The starting design is an antibody Fv that sits against several strands and adjoining loops of a Pseudomonas lipoprotein. All structures and binding effects described here are predictions, and none has been measured.

Target: MTESKHWTATQTDTLLRVEATVTVANPGVTPLLVPSRIQDKSSNLNLDLVLEQEDGIHLAVMTDKPVVFEKDFGYPVRLVVVLHDGKAIETLRVNAQH

Starting design: VH: QVQLQESGPGLVAPSQSLSITCTVSGFSLTRYDVNWVRQPPGKGLEWLGMISSGGSTSYNSALKSRLSISKDNSKSQVFLKMNSLHTDDTARYYCARFSVPSPSYWGQGTTVTVSS VL: DIVLTQSPASLSASVGETVTITCRASGNVRKRVAWYQQKQGKSPQLLVYYADILADGVPSRFSGSGSGTQYSLKINSLQPDDFGSYYCQHNKVPITFGGGTKLEIK

Folding the sequences together gives this model.
């Protein structure tokens, strides 16, 4: 079970920043937020939460890790939908800032 | 908007040292790594090294003995120094921000010619 | 260090053709692959990152694919502006690049 918390989505001028904390199964897991391959044409942004396991032996110690997505958009982003294994796990309203 | 811009000497004599400055804007050097890449005329891209957000460095193993990368976070500047120049160090030198999974950003590059 | 073997080294094609450029990694790179186009005299321009995500402003006739050690860039319906050099990149320190593919008009 992947748990996540402290989700924020903020757009300052053109720069969108999405942040969270993800609890991963072991310290060798790196969470990533990757734009989904398929995007609709709305002001929404779909992100995939991907868990990347490093090679080698890792102790099964639940570990909290930060995850960040940052990209400039030439338009206001209204919502961010976070997917994991094809299932929406978060829907975030974007806080617009100047 | 993320921007990187290189400034270098243009022409340098063999055996001397090269110093190039990368000035960044639109992001903090305390949050992102900066990489250096060069491209000799008519040839491919060669990674030289990087300085991490925390100040740690990593270098291309073939060039490590001649390279030094440093930065000044408050001035948003990253510095490349290369010692003991040869004519085959003639290249266009780039600084770049490579982040996974975010898009990459490159400077325009600065040409350095090593010639007597 | 990951070695990227890019093929072909050069390629001649006509406008309207479809081409595929491949990039083979010496180890699993977990989709940390970017593709660049470079026009003569200019900096590399990002086409694709994370193996298959199209960069902003890049025409949809470009697409990336792959996983593990095998990656490719496909260009459908070549346009005159597509001729130039192409590079793959393993986007993890130590950063490495493929040897490049020169795409020329036939």
């Amino acid at each position: 079970m992947t748990e996540s918390k402290h989700w924020t989505a903020t757009q300052t001028d053109t720069l969108l920043r999405v942040e969270a904390t993800v609890t991963v199964a072991n310290p060798g897991v790196t969470p990533l937020l990757v734009p989904s391959r398929i995007q609709d044409k709305s002001s929404n942004l779909n992100l995939d939460l991907v868990l990347e396991q490093e090679d080698g032996i890792h102790l099964a110690v639940m570990t909290d890790k930060p995850v960040v997505f940052e990209k400039d958009f030439g338009y206001p982003v209204r919502l961010v939908v976070v997917l994991h294994d094809g299932k929406a796990i978060e829907t975030l309203r974007v806080n617009a800032q100047h | 908007q993320v921007q990187l811009q290189e400034s270098g000497p243009g022409l340098v004599a063999p055996s001397q040292s090269l110093s190039i400055t990368c000035t960044v804007s639109g992001f903090s050097l305390t949050r992102y790594d900066v990489n250096w890449v060069r491209q000799p005329p008519g040839k491919g891209l060669e990674w030289l090294g990087m300085i991490s957000s925390g100040g740690s460095t990593s270098y291309n193993s073939a060039l490590k003995s001649r390279l030094s990368i440093s930065k000044d976070n408050s001035k948003s500047q990253v510095f490349l120094k290369m010692n003991s120049l040869h004519t085959d160090d003639t290249a266009r030198y780039y600084c770049a921000r490579f982040s996974v999974p975010s898009p990459s950003y490159w400077g325009q590059g600065t040409t350095v010619t090593v010639s007597s | 260090d990951i070695v990227l073997t890019q093929s072909p080294a050069s390629l001649s094609a006509s406008v309207g053709e479809t081409v595929t450029i491949t990039c083979r990694a010496s180890g699993n790179v977990r989709k940390r692959v970017a593709w660049y186009q470079q026009k003569q005299g200019k900096s590399p321009q990002l086409l694709v990152y994370y193996a298959d995500i199209l960069a902003d402003g890049v025409p949809s006739r470009f697409s990336g694919s792959g996983s593990g050690t095998q990656y490719s860039l496909k260009i459908n319906s070549l346009q005159p502006d597509d001729f130039g050099s192409y590079y793959c990149q393993h986007n993890k320190v130590p950063i490495t690049f493929g040897g490049g593919t020169k795409l020329e008009i036939k």

Numbering runs sequentially along each chain. H: and L: mark the antibody's heavy and light chains, and target residues have no prefix.

H:Pro101, L:Tyr50 and L:Ile53 cover a hydrophobic patch formed by Leu32, Val34 and Pro35. H:Arg31, H:Tyr32 and H:Ser102 gather around Glu70. The light chain adds salt bridges from L:Arg30 to Asp55, L:Arg32 to Glu52, L:Lys92 to Glu54 and L:Asp56 to Lys71.

## Variant 1

H:Arg31Glu, H:Tyr105Arg and L:Ile53Trp give a much poorer predicted binder, with no reliable placement on the target. The charge reversal in CDR-H1 replaces Glu70's salt-bridge partner with a potentially repulsive acid, while tryptophan may crowd Val34 and Pro35, where isoleucine fitted. H:Tyr105 had no stable contact to lose.

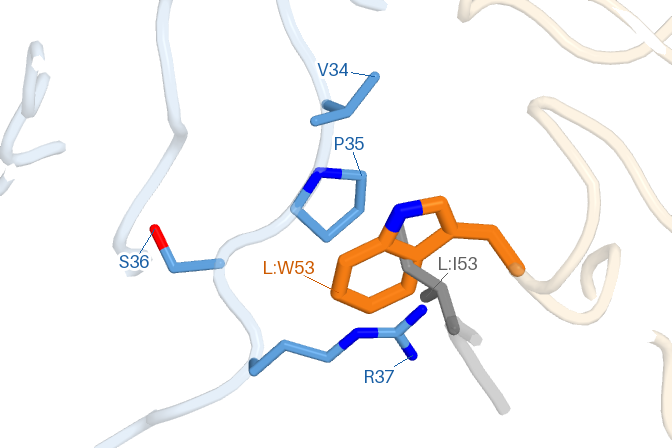
L:Ile53Trp, with the old side chain gray, the new one orange, and target residues Val34 to Arg37 blue. Each close-up shows one of several predicted models, with close polar atoms joined by dashes; a bond that most other predictions lack is treated as absent in the text.

## Variant 2

Pairing H:Pro101Trp with H:Tyr105His in CDR-H3 makes a far poorer predicted binder. The compact proline rested on Val34, and an indole may be too large for that space, although the variant's position is too uncertain to tell.

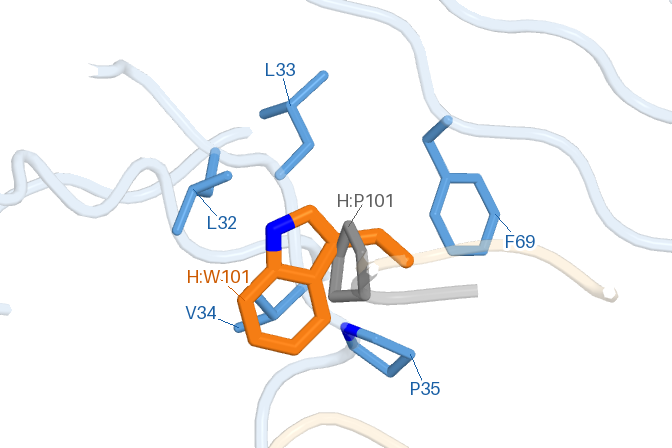
H:Pro101Trp beside target residues Leu32 to Pro35 and Phe69.

## Variant 3

With L:Arg30Gly, L:Tyr50His and L:Asp52Glu, the design is a much poorer predicted binder and finds no dependable pose. Glycine cannot replace arginine's contacts with Glu52, Gln53 and Asp55, and histidine offers Leu32 and Val34 a smaller, more polar ring. L:Asp52 only grazed Arg37.

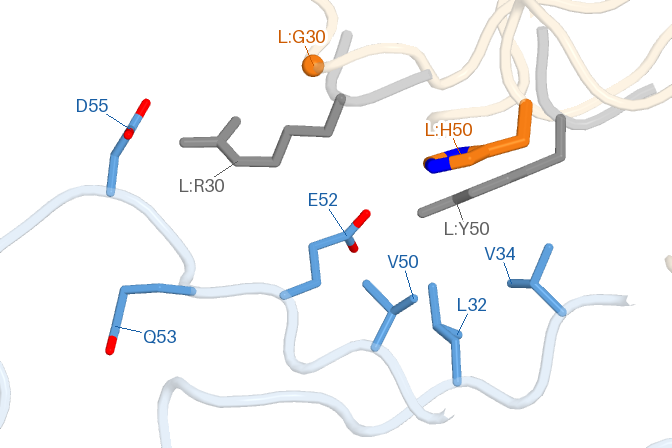
L:Tyr50His and L:Arg30Gly, laid onto the earlier pose near Leu32, Val34, Glu52 and Asp55.

## Variant 4

L:Arg30Lys and L:Tyr50Trp together yield a far poorer predicted binder. The mutations preserve a positive charge for Asp55 and an aromatic ring for Leu32 and Val34, yet no convincing complex emerges. Keeping a side chain's chemical class does not guarantee its fit.

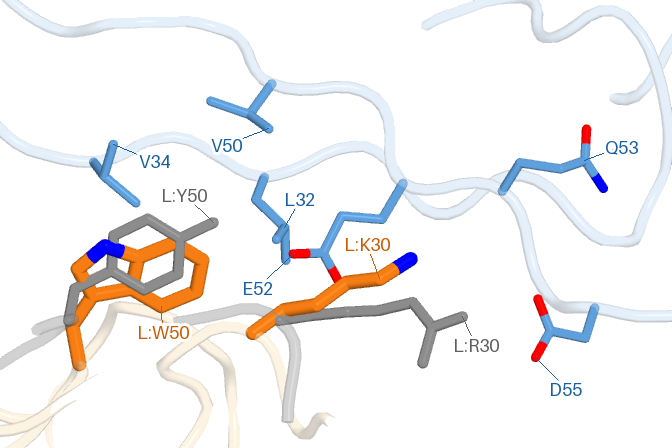
L:Tyr50Trp and L:Arg30Lys with target residues Leu32, Val34, Glu52 and Asp55.

## Variant 5

L:Arg30Lys alone produces a much better predicted binder, which becomes the working design. In CDR-L1, lysine keeps the contact with Glu52 and the salt bridge to Asp55. Arginine's hydrogen bond to the Gln53 backbone disappears, as does that from H:Ser102 to the Glu70 backbone, so the contacts do not explain the gain. The comparison does single out L:Tyr50Trp as the damaging mutation in variant 4.

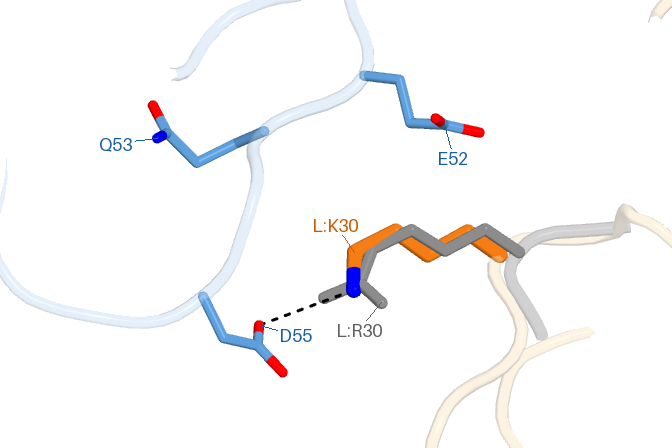
L:Arg30Lys beside Glu52, Gln53 and Asp55.

## Variant 6

L:Asp52Ser gives a comparable predicted binder and is not kept. In the working design, this CDR-L2 aspartate lies against Arg37 and forms a salt bridge, whereas serine hardly reaches it. The bridge seems to add little, perhaps because pairing the charges only just repays the cost of removing their water.

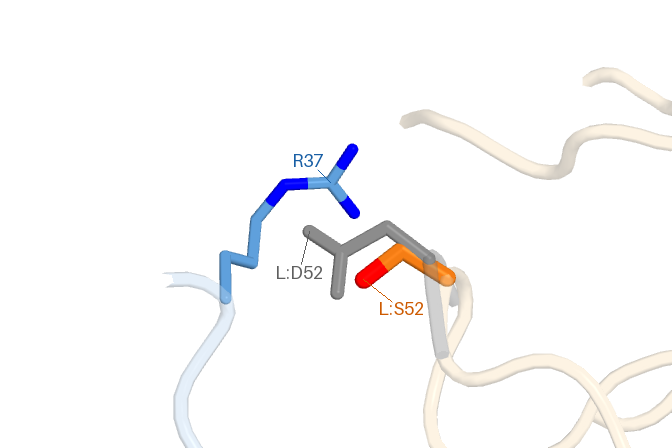
L:Asp52Ser next to Arg37.

## Variant 7

Combining H:Pro101Asn, L:Asp52Ser and L:Ala55Ser makes a better predicted binder, and all three are carried forward. Asparagine still rests on Val34 and adds hydrogen bonds to the backbone of Leu33 and Val68. Unlike proline, it can donate hydrogen bonds, which suits exposed strand backbone.

Neither new serine holds a steady contact. Elsewhere, H:Ser102 regains its bond to Glu70, H:Pro103 meets Lys71 and L:Tyr50 bonds to Glu52, while L:Lys30 slips off Glu52. The asparagine is a plausible contributor, but is not tested alone.

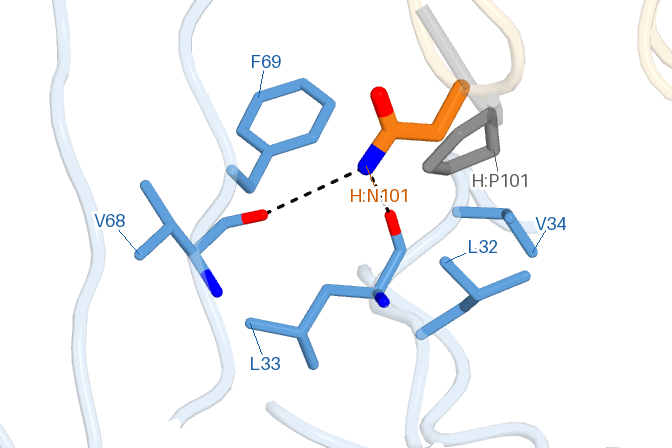
H:Pro101Asn among Leu32, Leu33, Val34, Val68 and Phe69.

## Variant 8

H:Tyr32Phe, H:Asn101Asp and H:Ser102Gly leave a much poorer predicted binder. Phenylalanine lacks tyrosine's hydroxyl and loses the hydrogen bond to Glu70, while glycine gives up the bond to that residue's backbone. Aspartate stays on Val34 without bonding to Leu33 or Val68, possibly because its carboxylate cannot donate a hydrogen bond. L:Ile53 also leaves Pro35.

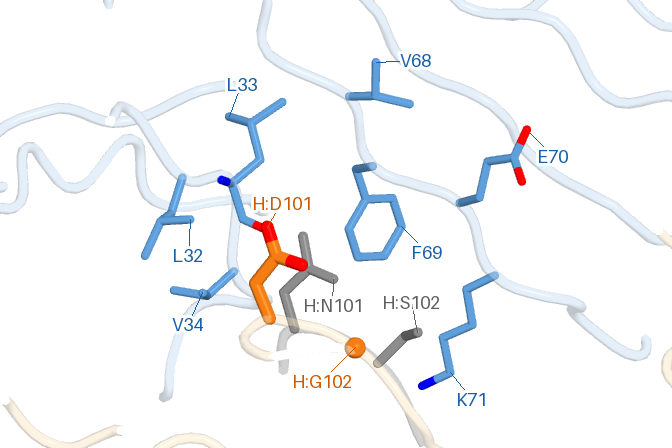
H:Asn101Asp and H:Ser102Gly near Leu33, Val34, Val68 and Glu70.

## Variant 9

H:Pro103Asp with H:Tyr105Phe gives a better predicted binder, and both join the working design. Aspartate only brushes Lys71, where proline packed, and phenylalanine drops tyrosine's marginal contact with Asp72. L:Lys30 returns to Glu52 as L:Tyr50 loses its bond there. An acid near Lys71 may help electrostatically, but the contacts offer no clear explanation.

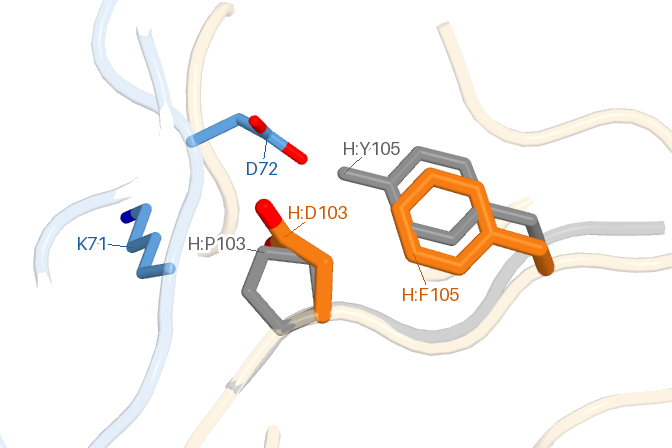
H:Pro103Asp and H:Tyr105Phe beside Lys71 and Asp72.

## Variant 10

The single mutation H:Asn101Tyr makes a far poorer predicted binder. Tyrosine covers Leu32 and Val34 and hydrogen-bonds to Glu52, and L:Tyr50 and L:Ile53 gain contacts too. However, asparagine's bond to the Leu33 backbone is lost, along with H:Ser102's bond to Glu70 and L:Lys30's packing against Glu52. The added surface apparently cannot make up for these losses.

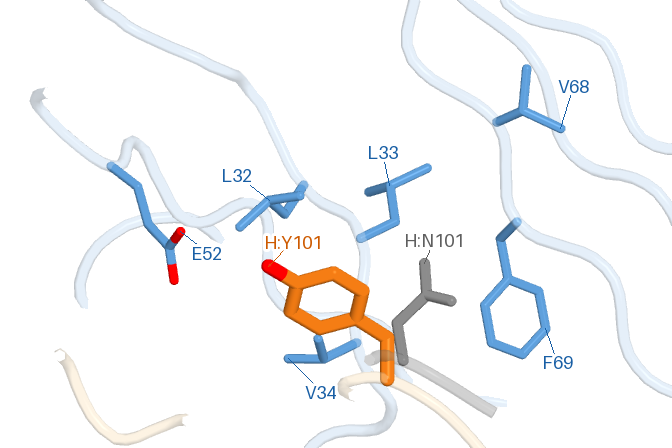
H:Asn101Tyr with Leu32, Leu33, Val34 and Glu52.

## Variant 11

A design carrying H:Ser102Gln, L:Tyr50Glu and L:Asp56Glu is a much poorer predicted binder, with no well-defined pose. L:Glu50 would bring a charge against hydrophobic Leu32 and Val34. The other mutations lengthen side chains that already reached Glu70 and Lys71.

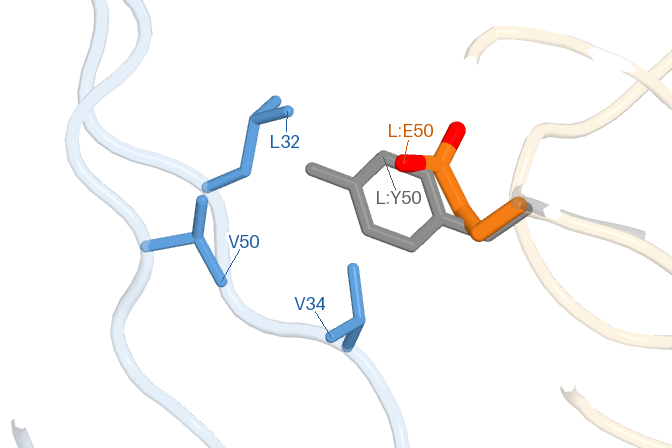
L:Tyr50Glu, superimposed on the earlier pose beside Leu32, Val34 and Val50.

## Variant 12

H:Asn101Arg and L:Lys30Tyr result in a far poorer predicted binder. Arginine bonds to the Val68 backbone but abandons Leu33 and Val34. Tyrosine lies against Glu54 and hydrogen-bonds to Asp55, replacing a salt bridge with neutral interactions. H:Ser102 again loses Glu70, and gains at L:Tyr50 and L:Ile53 seem insufficient to compensate.

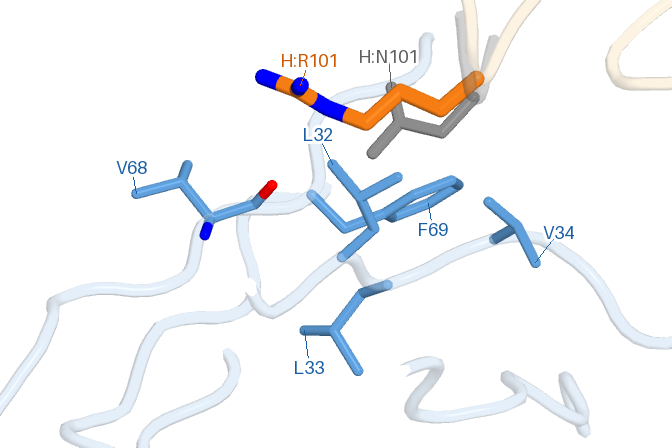
H:Asn101Arg near Leu33, Val34 and Val68.

## Variant 13

Introducing H:Ser102Tyr and L:Lys30Asn gives a much poorer predicted binder. Tyrosine trades the Glu70 backbone bond for one to Asp72 and leans on Lys71. The shorter, neutral asparagine keeps touching Glu52 but forfeits the Asp55 salt bridge. Either change could outweigh the contacts gained by L:Tyr50 and L:Ile53.

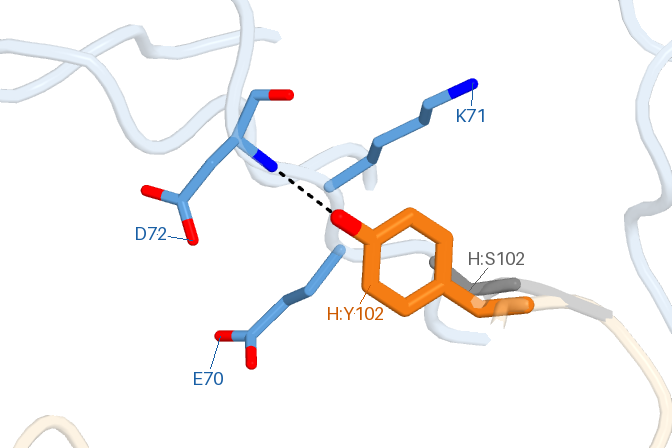
H:Ser102Tyr alongside Glu70, Lys71 and Asp72.

## Variant 14

H:Asn101Tyr, now with L:Tyr49Gln, makes a far poorer predicted binder. The new tyrosine spreads over Val34, Phe69 and Glu70, and H:Ser102 shifts to Lys71. As in variant 10, the backbone bonds to Leu33 and Glu70 vanish. Glutamine also loses the framework tyrosine's contact with Pro35.

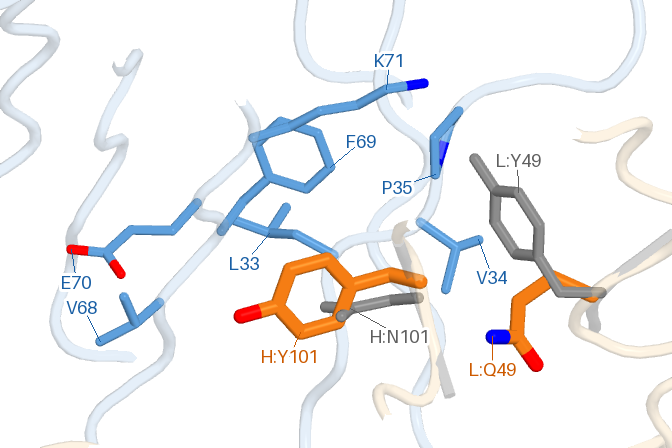
H:Asn101Tyr and L:Tyr49Gln with Val34, Pro35, Phe69 and Glu70.

## Variant 15

Together, H:Arg31Asn, H:Asn101Glu and L:Tyr50Leu yield a much poorer predicted binder that cannot be placed reliably. Removing arginine avoids a like charge near Arg17 but sacrifices the Glu70 salt bridge. The Val34 patch would also face an acid and lose its aromatic partner.

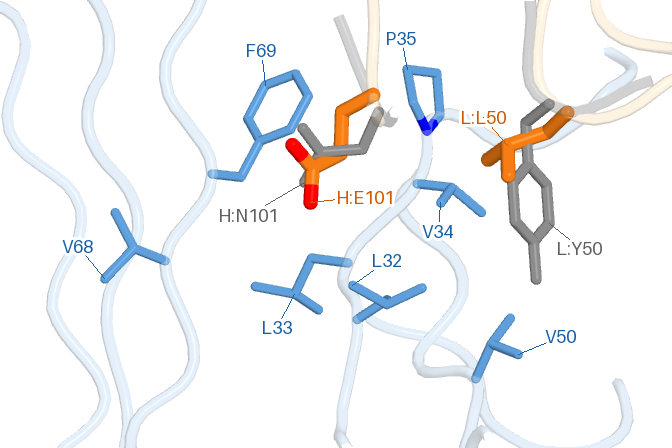
H:Asn101Glu and L:Tyr50Leu, overlaid on the earlier pose near Leu32, Leu33 and Val34.

## Variant 16

With H:Ser102Asp and L:Tyr50Asn, the Fv is a far poorer predicted binder, and its orientation is unresolved. Aspartate may repel Glu70, whose backbone serine engaged. A small, polar asparagine is unlikely to cover Leu32 and Val34 as tyrosine did.

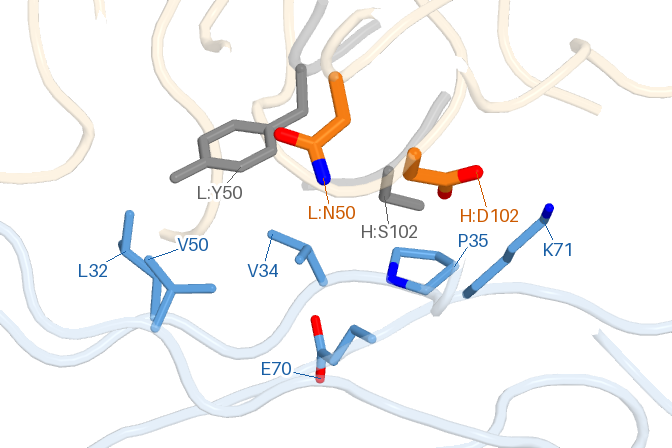
L:Tyr50Asn and H:Ser102Asp beside Leu32, Val34, Glu70 and Lys71.

## Variant 17

H:Asn101Phe plus L:Tyr50Ile produces a much poorer predicted binder, without a trustworthy pose. Both side chains are hydrophobic, like the patch around Val34, but phenylalanine has no amide to offer the Leu33 backbone and isoleucine lacks tyrosine's flat face. Hydrophobicity alone appears insufficient.

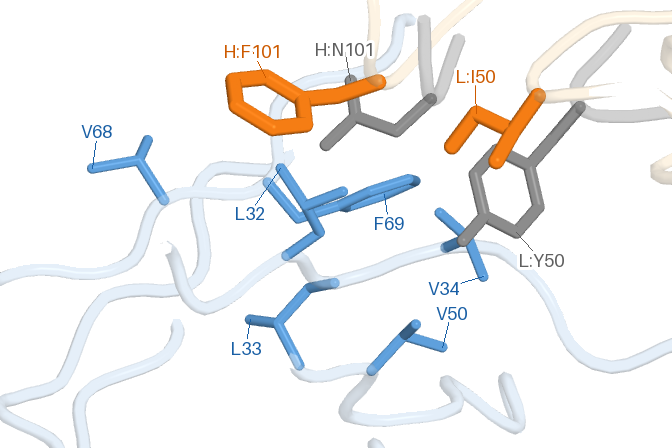
H:Asn101Phe and L:Tyr50Ile around Leu32, Leu33, Val34 and Val50.

## What the target wants

The best design is variant 9, a much better predicted binder than the start, with a confidently modelled interface. It carries H:Pro101Asn, H:Pro103Asp, H:Tyr105Phe, L:Arg30Lys, L:Asp52Ser and L:Ala55Ser.

Final design: VH: QVQLQESGPGLVAPSQSLSITCTVSGFSLTRYDVNWVRQPPGKGLEWLGMISSGGSTSYNSALKSRLSISKDNSKSQVFLKMNSLHTDDTARYYCARFSVNSDSFWGQGTTVTVSS VL: DIVLTQSPASLSASVGETVTITCRASGNVKKRVAWYQQKQGKSPQLLVYYASILSDGVPSRFSGSGSGTQYSLKINSLQPDDFGSYYCQHNKVPITFGGGTKLEIK

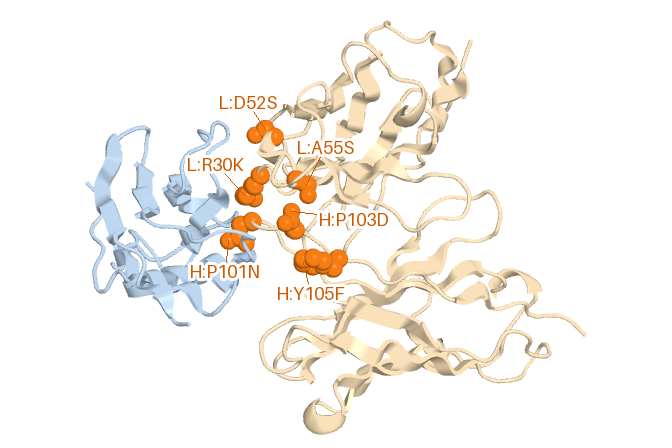
The final complex, with the target pale blue, the binder pale orange, and side chains that differ from the start as orange spheres.

The predictions favor a closely fitted cover for Leu32, Val34 and Pro35, supplied by L:Tyr49, L:Tyr50 and L:Ile53. Every variant replacing L:Tyr50 fares much worse, though only tryptophan's effect is isolated. Beside this patch, they favor small, neutral polar residues that bond to the target's backbone: H:Asn101 for Leu33 and H:Ser102 for Glu70.

Around that center, the favored design complements the target's charges. L:Lys30, preferred over arginine, pairs with Asp55, L:Arg32 with Glu52, and L:Asp56 with Lys71, while H:Arg31 and H:Tyr32 hold Glu70. A salt bridge to Arg37 appears dispensable.

Although much of the evidence comes from combined mutations, the predictions argue against bulky or charged residues at H:101 and H:102, against removing the positive charge at L:30 or H:31, and against gaining packing at the expense of the hydrogen bonds to the target's backbone.